Nanobody mutations against ribosome-binding factor A

The target is ribosome-binding factor A from Ignavibacteriota.

Target sequence: MMSVRLNKINALLKEELSLIFLHKLQDPAIGLITITGVKVSPDLKVAKVYVSVYDKGLREDILNKLTDLRGLIRGQLAQRVRNIRRMPELNFYIDDTLDYVEKIENIFREIHKDDNKQDE

Starting nanobody, numbered sequentially: QVQLQESGGGLVQPGGSLRLSCAASGFSFILSSMSWVRQAPGEGREWVSSIEGFNRRTYYADSVKGRFTIARDNVKNTLYLLMDSLKSDDTAVYYCARSVSLRRPPESWGQGTQVTVSS

Every structure and binding effect described here is computed, not measured.

What happens when the binder changes S to K at position 28, in CDR1, where serine rests against target D27 and forms a backbone hydrogen bond with it? The calculation strongly disfavors the mutation. It finds no reliable placement for the binder, perhaps because lysine is too long to fit beside this target loop.

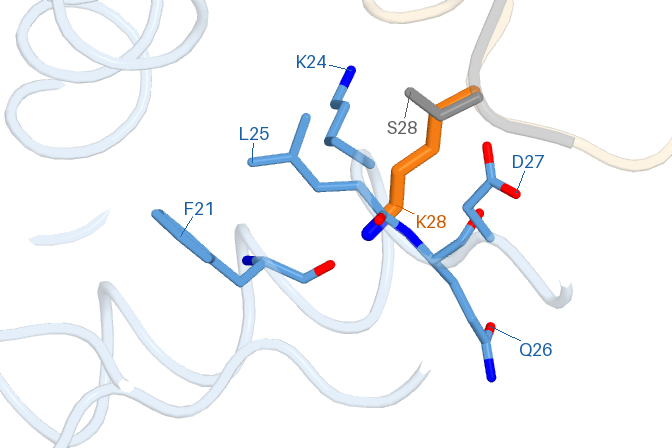
S to K at position 28, overlaid on the baseline pose near target K24 through D27, with the old side chain gray, the new orange and the target blue. Throughout, dashed lines are the polar contacts of just the one model drawn; the text follows the consensus of the predictions, so the two can differ.

What about S to N at position 28, beside target D27, together with F to Y at position 54, in CDR2, where the ring lies against target D68 and L69? The pair is favored and becomes the baseline. Binder N28 keeps serine's contacts and adds hydrogen bonds to the backbone of target K24 and Q26, while Y54 preserves the ring's packing. Binder R103 gains a salt bridge to target E60, though binder L31 loses its packing against target K65. An amide plausibly suits the loop's exposed backbone, but neither mutation can be credited alone.

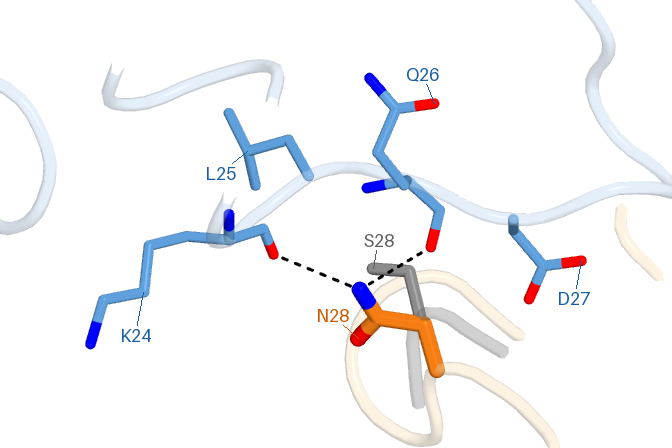
S to N at position 28, with target K24, L25, Q26 and D27.

How does R to L at position 104 fare, in CDR3, where arginine forms a salt bridge with target D55 and leans on L58? It is strongly disfavored. Leucine only grazes target L58 and cannot pair with D55, and binder R103 loses its bridge to target E60. Both charge and reach probably matter here.

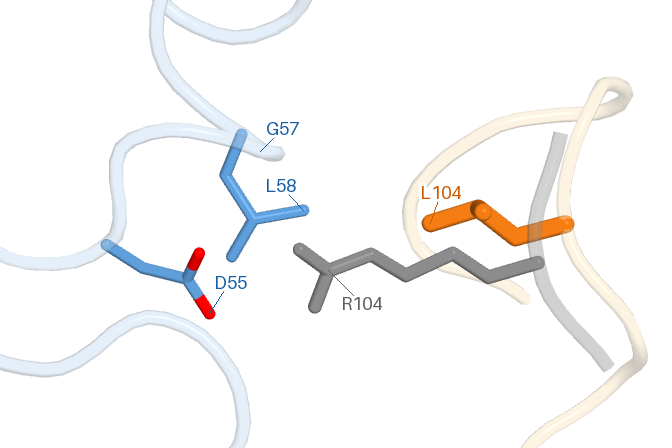
R to L at position 104, with target D55, G57 and L58.

What follows from Y to F at position 54, against target D68 and L69, plus V to P at position 100, where the CDR3 valine contacts target A29, I30 and L58 and makes a backbone hydrogen bond to K65? This variant is strongly disfavored, and no dependable complex emerges. Proline restricts the backbone and may distort CDR3, although this round does not isolate it.

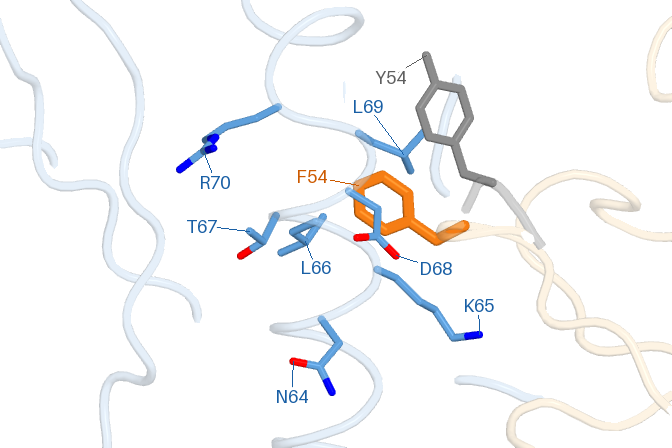
Y to F at position 54, overlaid on the baseline pose near target K65, D68 and L69.

What does I to L at position 30 do, where the binder's CDR1 meets target L69? The calculation favors it, and it joins the baseline. Leucine touches the same target residue, so the contacts do not explain the gain. Its different branching may fit the helix surface more comfortably.

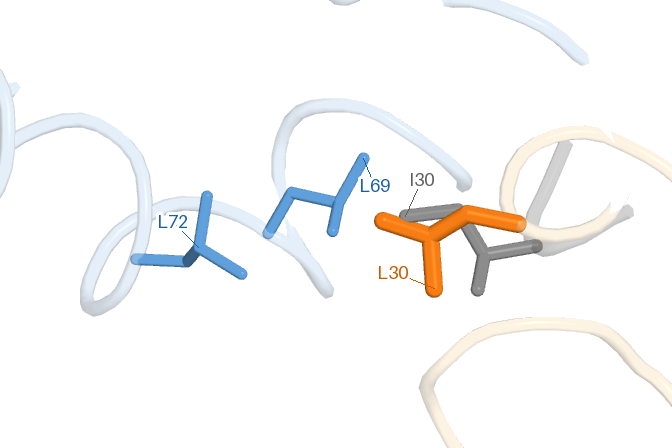
I to L at position 30, with target L69 and L72.

How does Y to L at position 54 compare, replacing the ring that lies on target D68 and L69? The mutation is strongly disfavored. Leucine still contacts both, but binder N55 no longer rests against target D68. Binder E52 also loses its close approach to that like charge, which should be a relief, so the broad ring may supply a fit that leucine cannot.

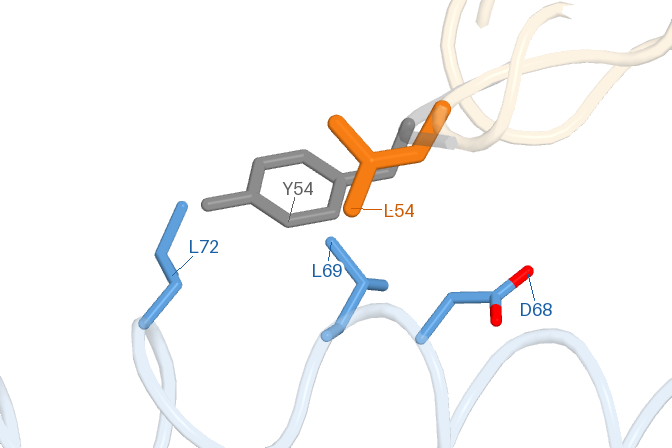
Y to L at position 54, with target D68, L69 and L72.

What if CDR3 takes S to K at position 101, where serine hydrogen-bonds to target D61, and R to K at position 103, where arginine bridges to target E60 and D61? The calculation strongly disfavors the pair. Binder K101 lies against target L58 and D61 without the hydrogen bond, and K103 holds no lasting contact. Positive charge alone seems insufficient without suitable geometry.

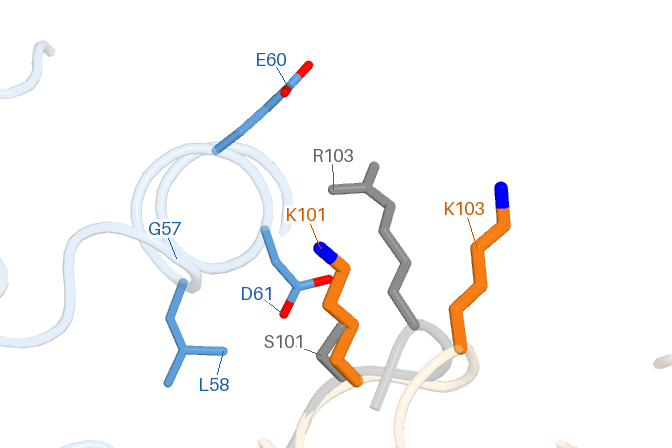
S to K at position 101 and R to K at position 103, with target L58, E60 and D61.

What comes of Y to G at position 54, against target D68 and L69, with S to G at position 101, the partner of target D61? Together they are strongly disfavored. The glycines merely brush target D68 and D61, and binder R103 loses its bridge to D61. Removing both side chains probably costs packing and loosens the loops.

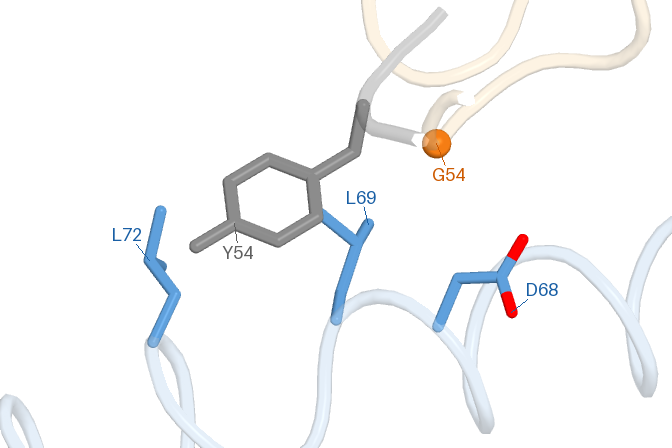
Y to G at position 54, with target D68, L69 and L72.

How about S to V at position 33, in CDR1, and E to D at position 107, in CDR3, where the old residues just skim target K65 and A29, respectively? The pair is favored, and both mutations enter the baseline. Binder V33 has no persistent target contact, and D107 still skims target A29. Binder S101 gains packing against target D61, while binder N55 loses it against target D68. The benefit may be indirect, through loop shape, and cannot be assigned to either mutation.

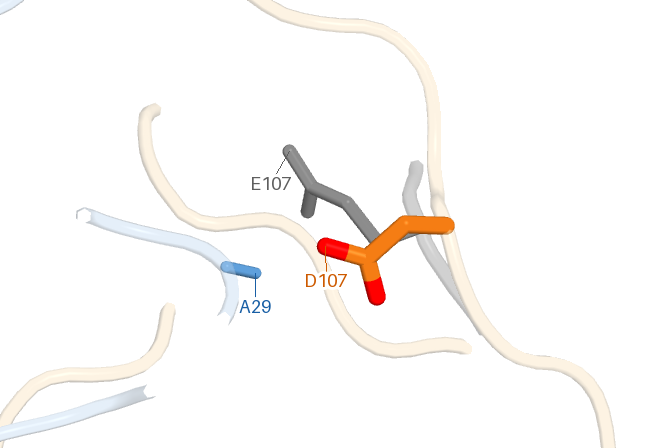
E to D at position 107, with target A29.

What is the effect of V to L at position 100, among target A29, I30 and L58, with R to T at position 103, the partner of target E60 and D61? The calculation disfavors this combination. Leucine keeps valine's contacts, but threonine makes no stable ones. Binder R104 trades target D55 for D61 and the backbone of G57, and binder L31 leaves target I30. The lost salt bridges and the rearrangement may both contribute.

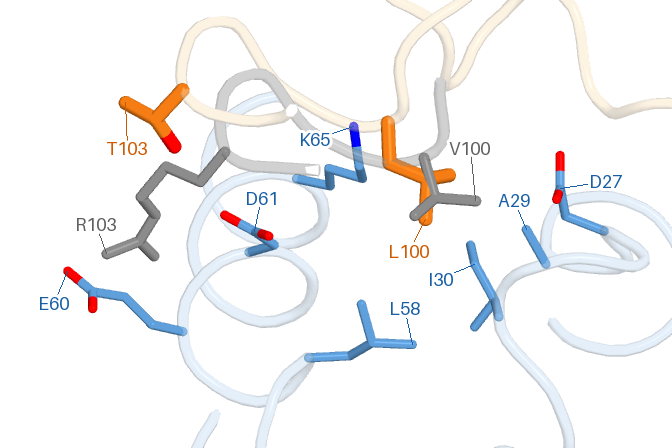
V to L at position 100 and R to T at position 103, with target A29, I30, L58, E60 and D61.

And if R to T at position 103, facing target E60 and D61, comes with Y to F at position 54, whose ring now reaches target D68, L69 and L72? This variant is disfavored. Phenylalanine loses target L72, and threonine scarcely reaches D61. The tyrosine hydroxyl may extend the contact along the helix, but its contribution is not isolated.

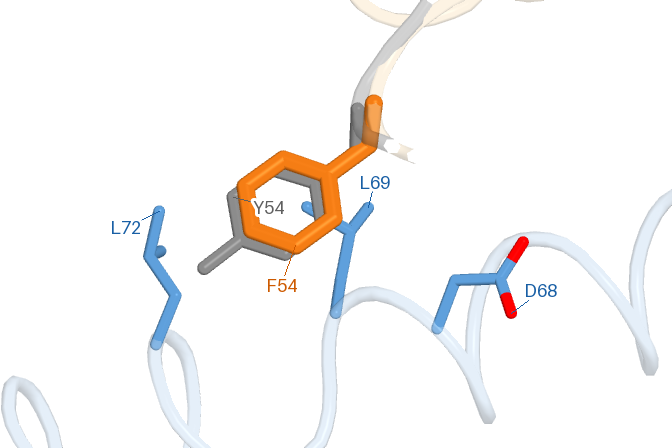
Y to F at position 54, with target D68, L69 and L72.

What does S to L at position 32 bring, in CDR1, where serine lightly touches target D27? It is disfavored. Leucine only brushes target D27 and K65, while binder V100 loses contact with target I30. The added bulk may disturb neighboring packing.

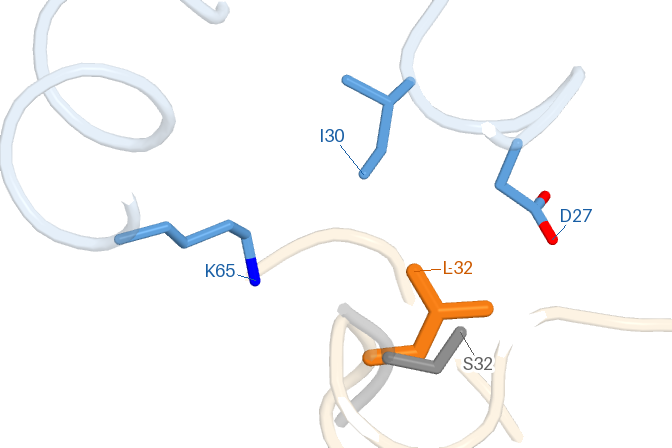
S to L at position 32, with target D27, I30 and K65.

How does F to K at position 27 turn out, where the CDR1 ring has only a glancing contact with target D27? The calculation strongly disfavors it. Lysine finds no steady partner, binder N28 loses its backbone hydrogen bond to target D27, and binder L31 shifts its packing from target I30 to K65. The ring may help hold CDR1 in shape.

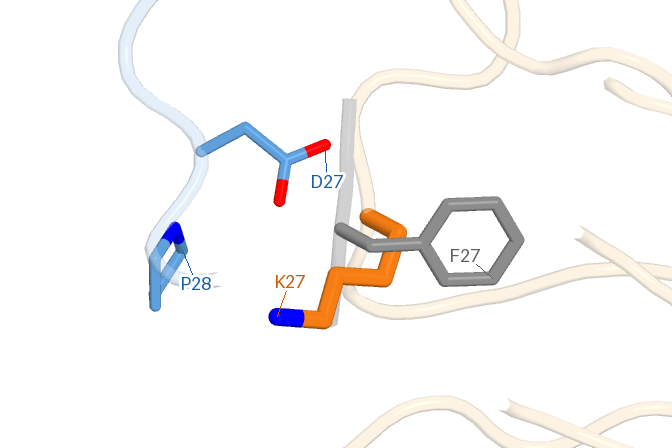
F to K at position 27, with target D27 and P28.

What does R to T at position 103 do alone, replacing the arginine paired with target E60 and D61? The single mutation is disfavored. Short, neutral threonine barely reaches target D61, and no other contacts change, which points to the lost salt bridges as the cost.

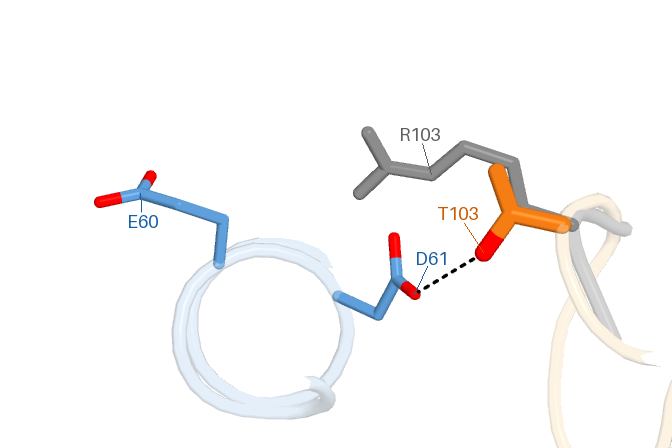
R to T at position 103, with target E60 and D61.

What about F to T at position 27, near target D27, with L to Y at position 31, where leucine nestles against target L25 and I30 and makes a backbone hydrogen bond to K65? The pair is strongly disfavored, and the binder cannot be placed with confidence. Threonine may undermine CDR1, tyrosine may crowd the hydrophobic patch, or both.

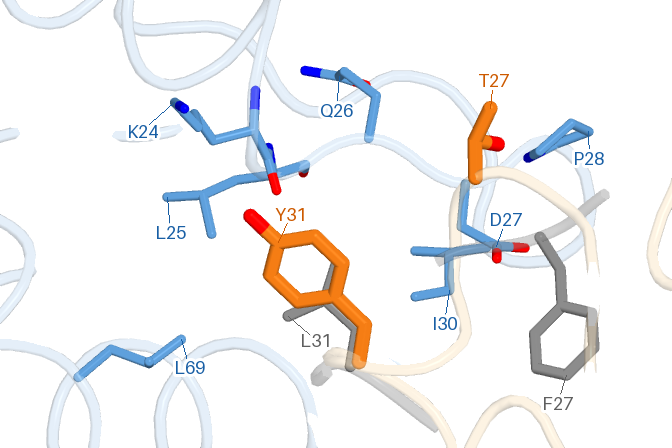
F to T at position 27 and L to Y at position 31, overlaid on the baseline pose near target L25, D27 and I30.

Where does S to T at position 32 lead, given serine's light contact with target D27? The calculation strongly disfavors it. Threonine grazes target K65 instead, and binder N55 regains packing against target D68. These contacts do not explain so large a penalty, though both replacements here suggest limited room.

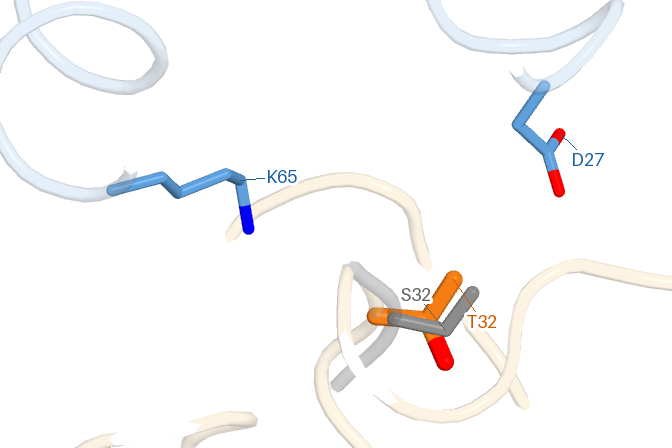
S to T at position 32, with target D27 and K65.

What results from S to N at position 32, near target D27, with R to L at position 104, the partner of target D55 and L58? This combination is strongly disfavored and yields no trustworthy pose. The leucine is already costly alone in an earlier round, so asparagine's share is unknown.

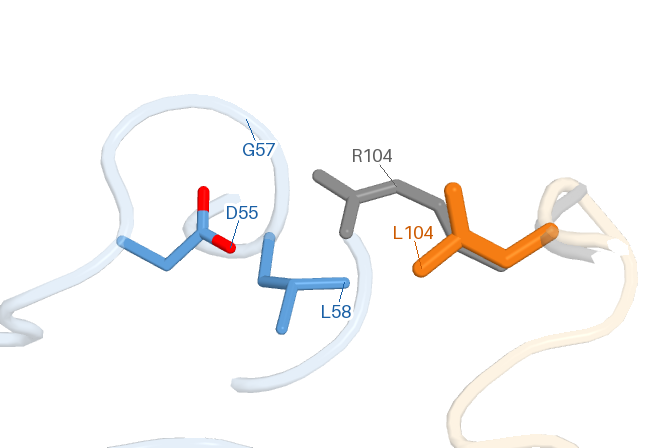
R to L at position 104, overlaid on the baseline pose near target D55, G57 and L58.

How do Y to K at position 54, against target D68, L69 and L72, and V to F at position 100, against target A29, I30 and L58, fare together? They are strongly disfavored. Lysine loses target L72, while phenylalanine spreads onto target D61, I62 and K65. Binder L31 loses target I30, and binder R104 loses target D55. The larger ring may win its contacts by displacing neighbors, though lysine may also be costly.

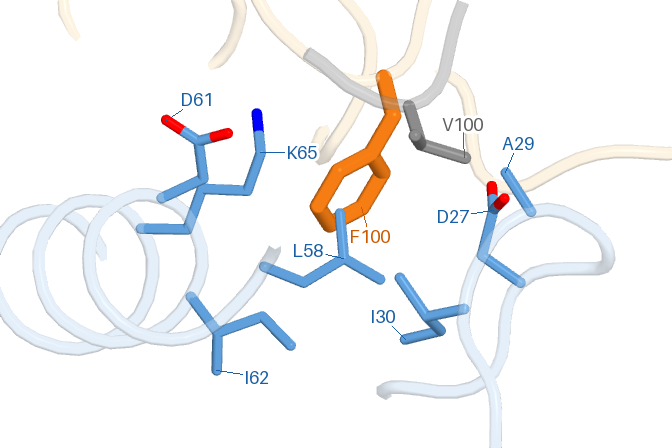
V to F at position 100, with target A29, I30, L58, D61, I62 and K65.

What does V to L at position 100 do by itself, where valine sits among target A29, I30 and L58? The calculation disfavors it. Leucine keeps the backbone hydrogen bond to target K65 but loses L58. Again binder L31 leaves target I30 and binder R104 leaves target D55, suggesting that a larger residue here unsettles both loops.

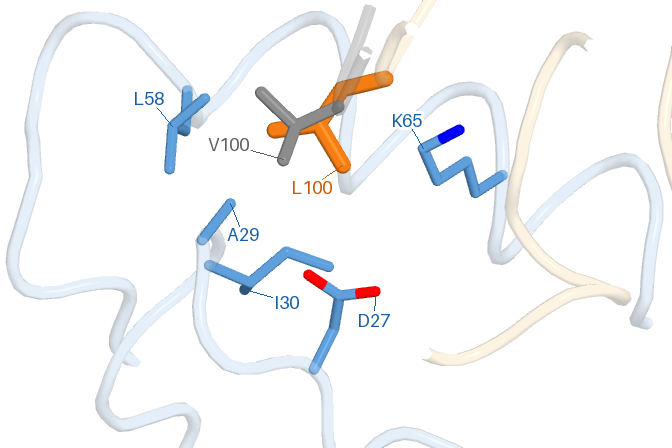
V to L at position 100, with target A29, I30, L58 and K65.

The best design, strongly favored over the start, carries S to N at position 28, I to L at position 30, S to V at position 33, F to Y at position 54 and E to D at position 107.

Final sequence: QVQLQESGGGLVQPGGSLRLSCAASGFNFLLSVMSWVRQAPGEGREWVSSIEGYNRRTYYADSVKGRFTIARDNVKNTLYLLMDSLKSDDTAVYYCARSVSLRRPPDSWGQGTQVTVSS

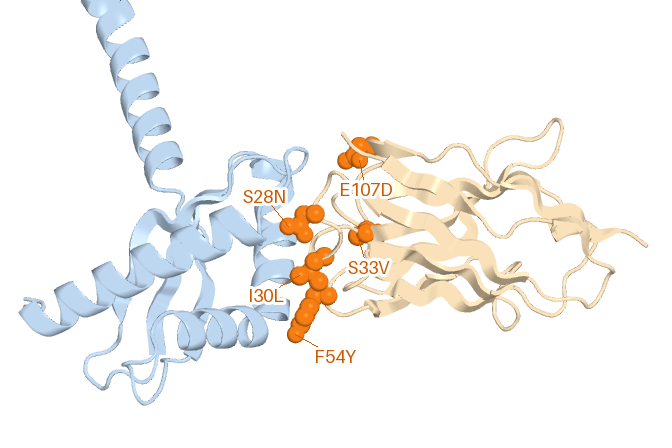
The final complex, with the target pale blue, the binder pale orange and side chains that differ from the start as orange spheres.

The predictions favor a binder with compact hydrophobic residues between polar anchors. Binder L31 and V100 cover target L25, A29, I30 and L58, while leucine at position 30 and an aromatic ring at position 54 suit the helix around target L69. Binder N28 offers an amide to the target loop's backbone, and S101 a small hydroxyl to target D61. Arginines meet the target's acids: R98 pairs with D27, R103 with E60 and D61, and R104 with D55. Binder V33 and D107 are favored as a pair despite little direct contact.

The predictions argue against enlarging binder S32 or V100, replacing R103 or R104, or removing the ring at position 54. They also favor keeping binder F27, which appears to support the interface while hardly touching the target.